# Substitutions in an antibody Fv against a plasmid stabilization protein

The starting design was an antibody Fv set against a strand and neighbouring helices of a plasmid stabilization protein from the Patescibacteria group. All structures and binding effects here were computed, not measured, and may be mistaken.

Target sequence: MSWRVFVASSATKFVQRLPRKDATRIKFVLEKELSRDPYAGDIKKLAGEDNVWRRRVGSYRIFFEVYPVFQEVRVFDIERRGSNTY

Starting design: VH: EVQLLESGGGLVQPGGSLRLSCAASGFTVDDSPMSWVRQAPGKGLEWVSTIPPGSDDTYDAESVKGRFTISRDNSKNTLYLQMNSLRAEDTAVYYCAKEPGLIRLGRTPEEKAPWGQGTLVTVSS VL: QSALTQPRSVSGSPGQSVTISCTGTRSLARILDFISWYQQHPGKAPKVIIYDASKRLSGVPDRFSGSKSGNTASLTISGLQAEDEADYYCSARHKTALLFGGGTKVTVL

Binder residues are marked HC (heavy chain) or LC (light chain) and numbered sequentially along each chain; unmarked residues are the target's.

HC Pro33, HC Thr50, HC Pro52 and HC Tyr59 gathered around Phe70. HC Ile103 and LC Phe34 lay against the strand carrying Phe6 and Val7, and LC Arg30 formed salt bridges with Glu49 and Glu65. Each variant was compared with the parent sequence, the best design up to that point.

## HC Pro33 to Arg and HC Pro100 to Ser

HC Pro33 rested on Arg4 and Phe70, while HC Pro100 grazed Arg4 and Phe6. The variant was predicted to bind much more weakly and could not be placed reliably. Positive charge near Arg4, or loops loosened by losing proline, may have been responsible.

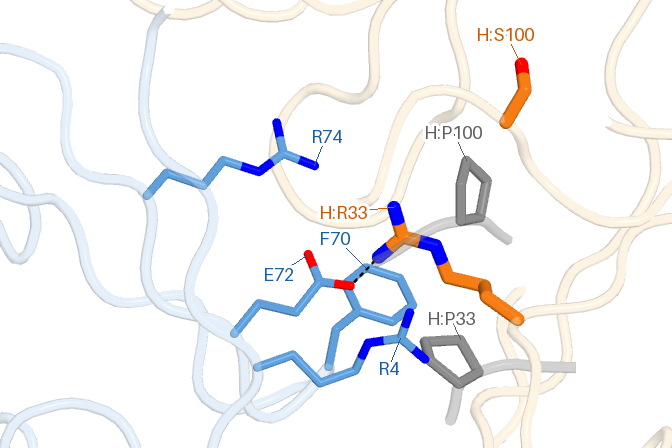
HC Pro33 to Arg and HC Pro100 to Ser near Arg4 and Phe70, with old side chains gray, new ones orange and target residues blue. Dashes in these pictures mark polar contacts in a single prediction; the text goes by what most predictions agree on, which may be fewer bonds.

## HC Pro33 to Val and HC Ile103 to Gln

HC Pro33 met Arg4 and Phe70; HC Ile103 touched Val5, Phe6, Val7 and Leu30. Predicted binding was essentially unchanged, so the parent stayed. The valine still reached Phe70, but the glutamine only skimmed the strand, suggesting that the isoleucine's packing was dispensable.

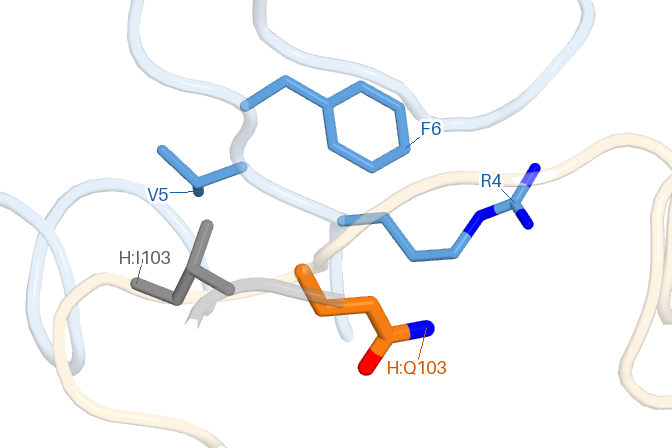
HC Ile103 to Gln beside Arg4, Val5 and Phe6.

## HC Pro53 to Arg and LC Ser54 to Gly

HC Pro53 had brushed Phe70 and Gln71, and LC Ser54 had hydrogen-bonded to Ser9. Predicted to bind more tightly, this variant became the parent sequence. The arginine lay against Arg4 and hydrogen-bonded to Gln71 and the Ser2 backbone. That added reach probably outweighed the lost serine bond.

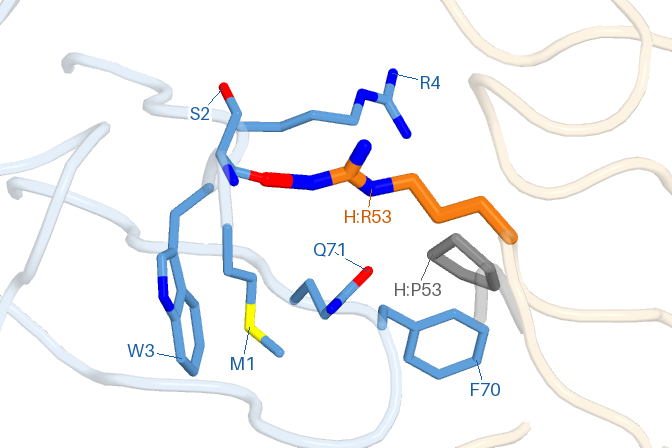
HC Pro53 to Arg among Ser2, Arg4 and Gln71.

## HC Tyr59 to Gly and LC Phe34 to Tyr

HC Tyr59 covered Val69, and LC Phe34 sat among Phe6, Val7, Ala8, Arg74 and Phe76. Much weaker binding was predicted, with no dependable pose. Glycine removed a packing surface, and the tyrosine hydroxyl may have crowded a snug site.

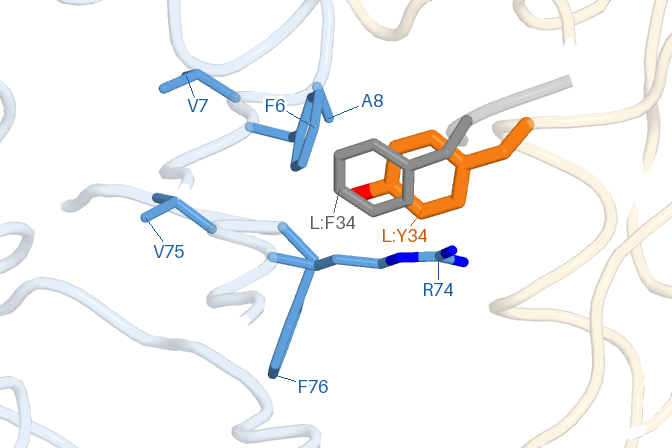
LC Phe34 to Tyr near Phe6, Arg74 and Phe76.

## HC Pro52 to Leu and HC Pro100 to Leu

HC Pro52 contacted Val69 and Phe70, and the HC Pro100 backbone hydrogen-bonded to Arg4. This pair was predicted to bind more weakly. Both leucines kept those interactions, so the contacts left the loss largely unexplained.

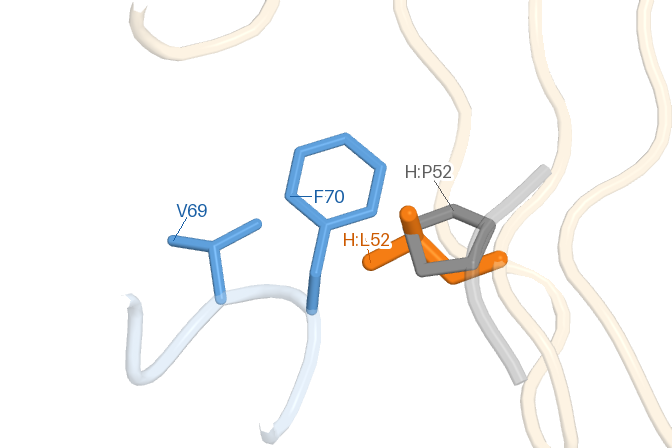
HC Pro52 to Leu beside Val69 and Phe70.

## LC Asp33 to Gly and LC Phe34 to Leu

LC Asp33 leaned on Ala8, beside LC Phe34 in its site between Phe6 and Arg74. Predicted binding fell sharply, and no trustworthy pose emerged. With tyrosine also present in a much weaker variant, the site may suit phenylalanine specifically, though neither substitution was tested alone.

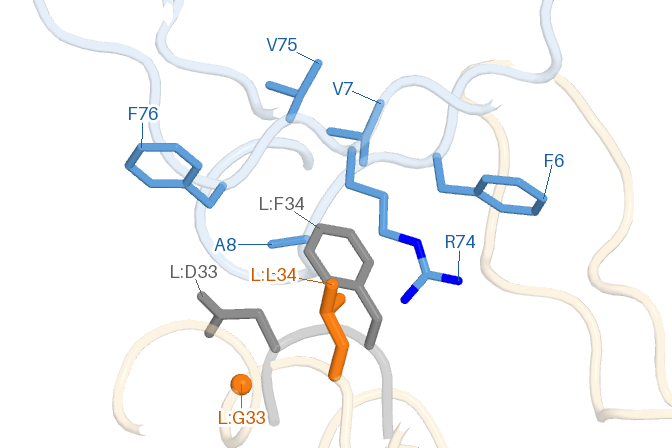
LC Asp33 to Gly and LC Phe34 to Leu near Phe6, Ala8 and Arg74.

## HC Ile103 to Gln and HC Arg104 to Glu

Neither old residue held a lasting target contact in this parent. The variant was predicted to bind more tightly and was carried forward. The glutamate lay against Phe6 and formed a salt bridge with Arg4, while the glutamine stayed peripheral. Charge complementarity was the likelier cause, since the glutamine had earlier appeared in a neutral pair.

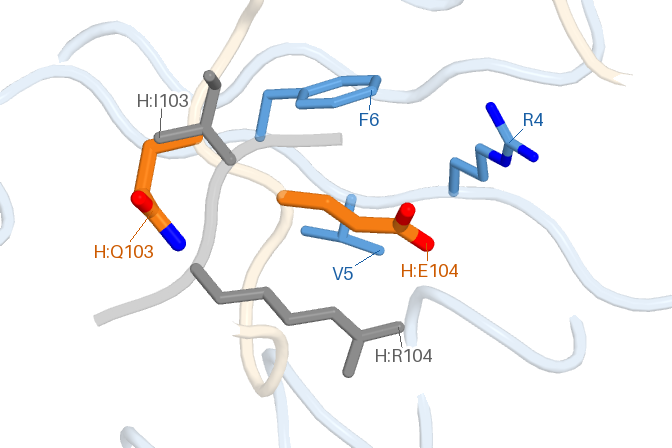
HC Ile103 to Gln and HC Arg104 to Glu beside Arg4 and Phe6.

## HC Pro33 to Trp and HC Leu102 to Met

HC Pro33 touched Phe70, and HC Leu102 touched Phe6. The prediction was for weaker binding. Both replacements kept their partners, and the methionine also reached Arg74, but HC Thr50 and HC Pro52 lost Phe70. The bulky indole may have displaced them.

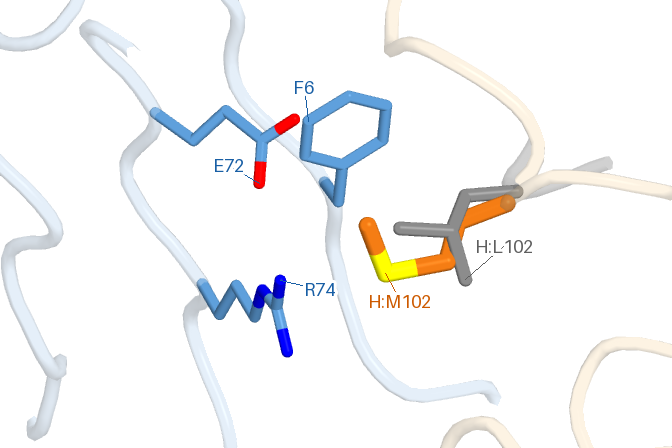
HC Leu102 to Met near Phe6, Glu72 and Arg74.

## HC Thr50 to Tyr and HC Arg107 to Trp

HC Thr50 bordered Phe70; HC Arg107 had no regular partner. Together the substitutions weakened predicted binding. The tyrosine met Phe70 and the tryptophan reached Thr12, Val15, Lys27 and Leu30, but the pose shifted, separating HC Pro33 and HC Pro52 from Phe70. The new packing apparently did not repay that disruption.

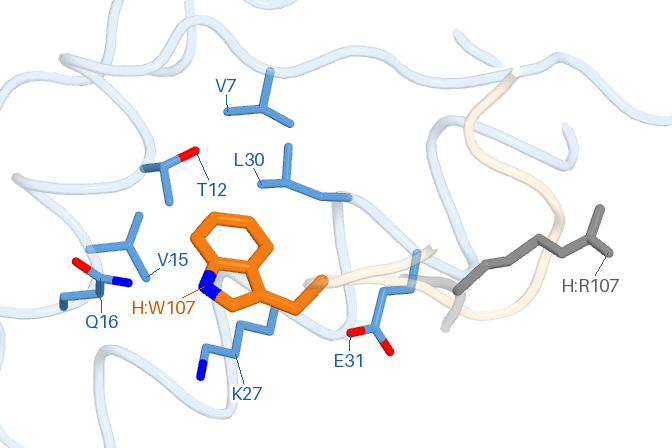
HC Arg107 to Trp near Thr12, Val15, Lys27 and Leu30.

## HC Arg53 to Gly and LC Arg93 to Val

HC Arg53 lay on Arg4 and bonded to the Gln71 backbone. LC Arg93 contacted Tyr67 and Phe70, with a backbone hydrogen bond to Tyr67. The variant was predicted to bind far more weakly, and its placement was uncertain. Both long arginines may have been useful despite nearby positive charges.

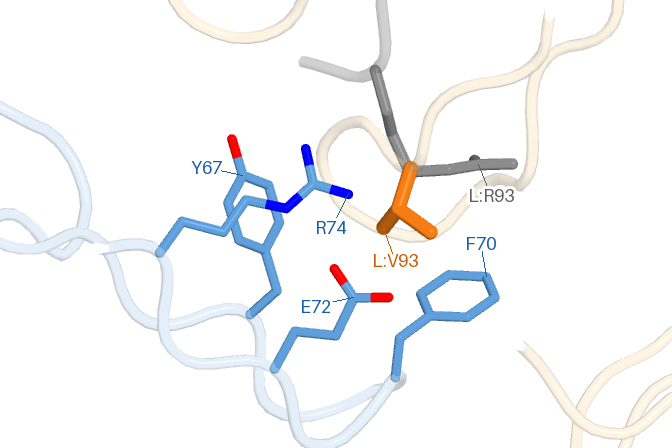
LC Arg93 to Val near Tyr67, Phe70 and Arg74.

## HC Pro33 to Thr and HC Leu102 to Ile

The old residues met Phe70 and Phe6, respectively. Binding was predicted to weaken. Those contacts survived, but LC Arg30 lost packing against Val52 and Glu65, and LC Arg93 lost its bond to Tyr67. Small shape changes may have carried across the interface.

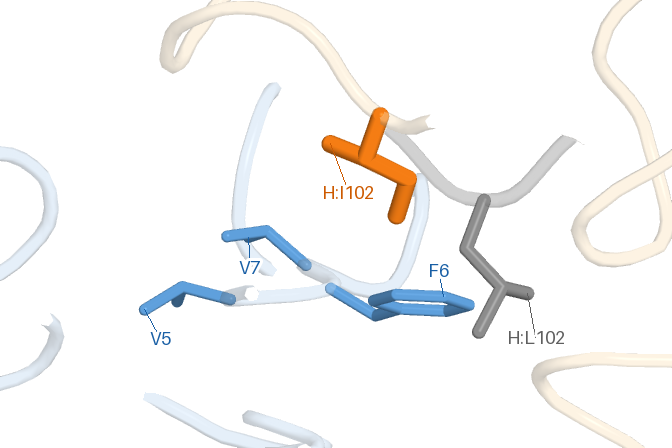
HC Leu102 to Ile beside Val5, Phe6 and Val7.

## HC Gln103 to Leu and HC Glu104 to Met

HC Gln103 skimmed the strand, while HC Glu104 touched Phe6 and paired with Arg4. This variant was expected to bind more weakly. The leucine stayed peripheral, and the methionine met Val7 instead. Greater hydrophobicity seemed a poor exchange for the salt bridge.

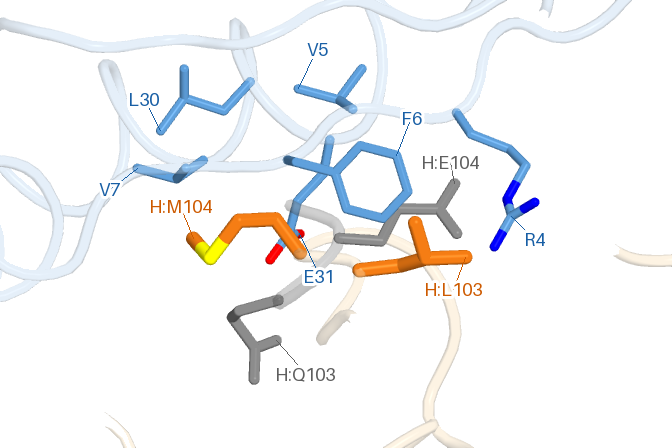
HC Gln103 to Leu and HC Glu104 to Met near Arg4, Phe6 and Val7.

## HC Pro52 to Ser and LC Ile31 to Trp

HC Pro52 rested on Val69 and Phe70; LC Ile31 grazed Glu65 and Tyr67. A large drop in binding was predicted. The serine lost Val69, and although the tryptophan settled on Tyr67, LC Arg30 and LC Arg93 lost contacts nearby, perhaps through crowding.

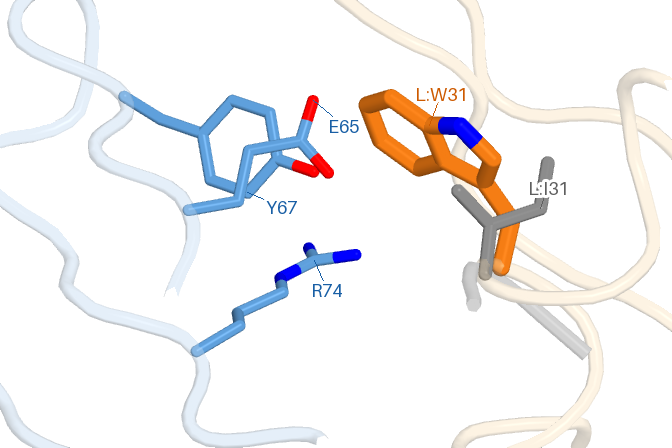
LC Ile31 to Trp near Glu65, Tyr67 and Arg74.

## HC Leu105 to Phe and LC Arg93 to His

HC Leu105 made a backbone-to-backbone hydrogen bond with Val5 and touched Val5, Val7, Leu30 and Glu31. LC Arg93 lay along Tyr67 and Phe70. Predicted binding declined. The phenylalanine kept the bond but traded Val5 packing for Lys27, while the histidine bonded through its backbone to Arg74 and left both aromatic rings. Either packing loss could have mattered.

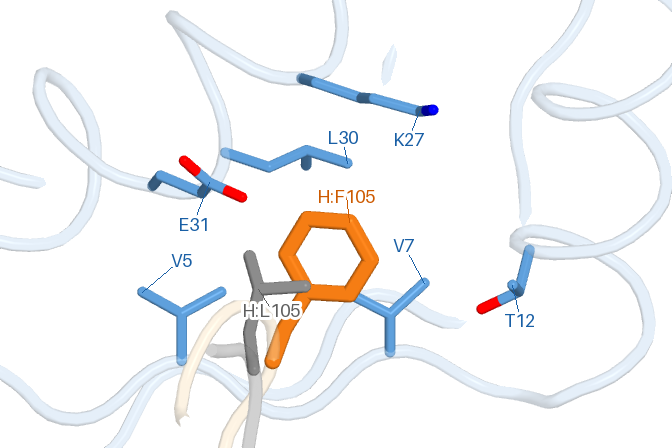
HC Leu105 to Phe among Val5, Val7, Lys27 and Leu30.

## HC Asp31 to Arg and HC Arg53 to Lys

The HC Asp31 backbone bonded to Arg4, and HC Arg53 engaged Arg4 and Gln71. The variant was predicted to bind more weakly. Neither replacement held a stable contact. Added positive charge may have repelled Arg4, and lysine lacks arginine's flat, hydrogen-bonding guanidinium group.

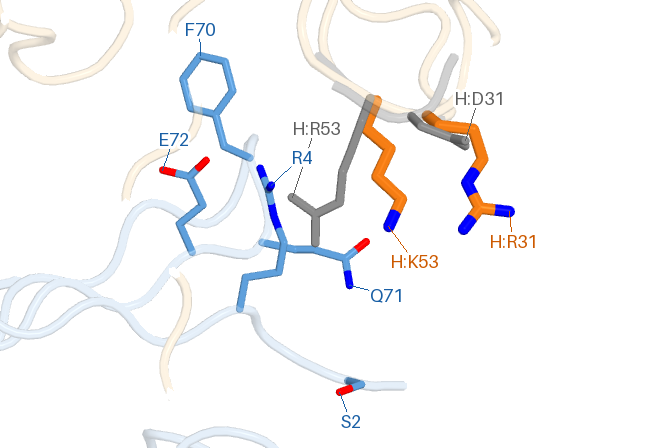
HC Asp31 to Arg and HC Arg53 to Lys near Arg4 and Gln71.

## HC Gln103 to Met and HC Arg107 to Tyr

HC Gln103 lightly touched the strand, and HC Arg107 had no persistent contact. Weaker binding was predicted. Neither replacement gained a real partner, while LC Arg30 and LC Arg93 lost contacts for reasons the structure did not make clear.

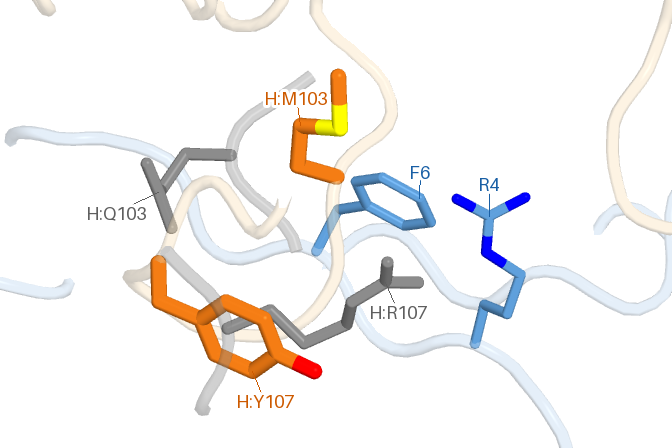
HC Gln103 to Met and HC Arg107 to Tyr, with Arg4 and Phe6.

## HC Glu99 to Tyr and HC Leu102 to Phe

HC Glu99 brushed Arg74, and HC Leu102 rested on Phe6. The pair was predicted to bind much more weakly. The tyrosine reached Phe70 as HC Pro52 lost it, and the phenylalanine met Arg4 instead of Phe6. HC Arg53 left Arg4, suggesting that the rings displaced established contacts.

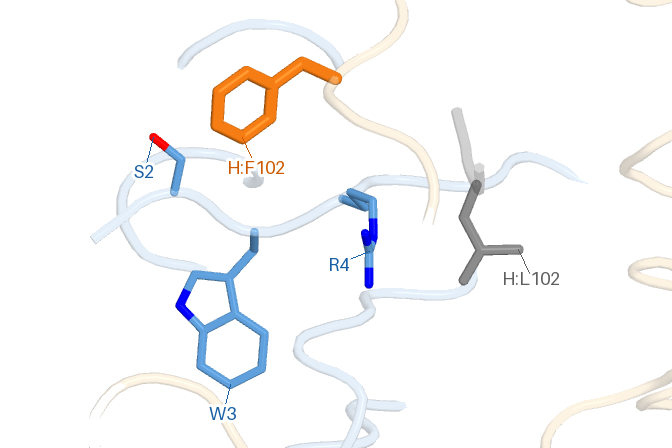
HC Leu102 to Phe near Ser2, Trp3 and Arg4.

## HC Gly101 to Glu and HC Leu105 to Val

HC Gly101 had no consistent partner, whereas HC Leu105 bonded to Val5 and touched Val5, Val7, Leu30 and Glu31. Tighter binding was predicted, and both substitutions were kept. The valine preserved all but the Leu30 contact; the glutamate made no steady contact. The contacts did not explain the gain, although valine's preference for extended backbones may have helped the pairing with Val5.

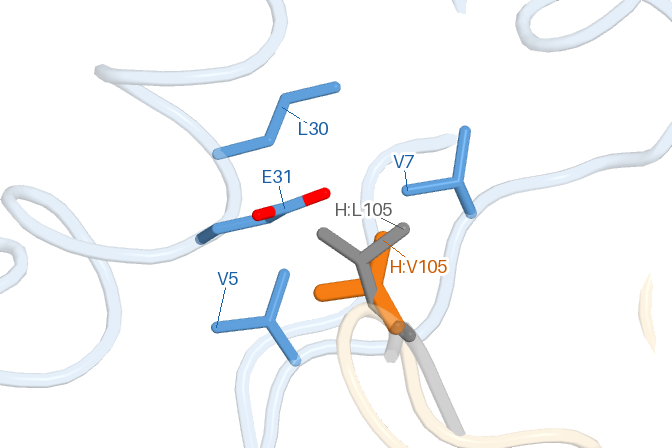
HC Leu105 to Val among Val5, Val7, Leu30 and Glu31.

## The final design

That last variant was the best overall, with a confidently modelled interface, and was predicted to bind much more tightly than the start. It carried HC Arg53, HC Glu101, HC Gln103, HC Glu104, HC Val105 and LC Gly54.

Final design: VH: EVQLLESGGGLVQPGGSLRLSCAASGFTVDDSPMSWVRQAPGKGLEWVSTIPRGSDDTYDAESVKGRFTISRDNSKNTLYLQMNSLRAEDTAVYYCAKEPELQEVGRTPEEKAPWGQGTLVTVSS VL: QSALTQPRSVSGSPGQSVTISCTGTRSLARILDFISWYQQHPGKAPKVIIYDAGKRLSGVPDRFSGSKSGNTASLTISGLQAEDEADYYCSARHKTALLFGGGTKVTVL

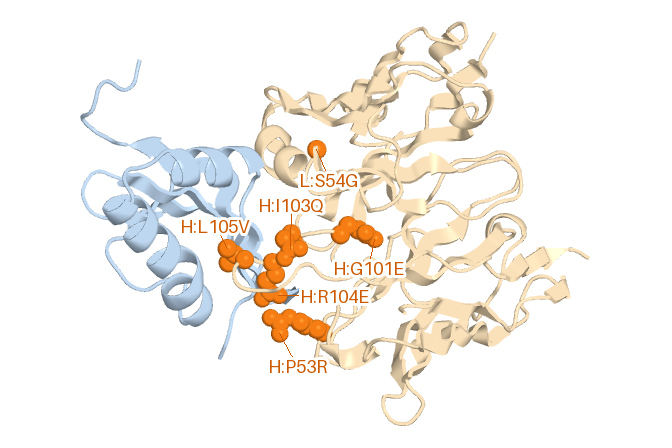
The final complex, with the target pale blue, the binder pale orange and side chains that differ from the start as orange spheres.

## What this target wants from a binder

Because substitutions came in pairs, single-position preferences remain inferences. Along the strand from Arg4 to Ala8, the predictions favored an acidic HC Glu104 for Arg4, a compact HC Val105 paired with the Val5 backbone, and hydrophobic HC Leu102 and LC Phe34 against Phe6.

Around Val69 and Phe70, they favored compact HC Pro33, HC Thr50 and HC Pro52, with aromatic HC Tyr59 alongside. Long arginines suited the flanks: HC Arg53 at Arg4 and Gln71, LC Arg93 at Tyr67 and Phe70, and LC Arg30 at acidic Glu49 and Glu65.

The predictions disfavored new aromatic bulk, further positive charge near Arg4, replacing LC Phe34, and trading the Arg4 salt bridge for hydrophobic contact.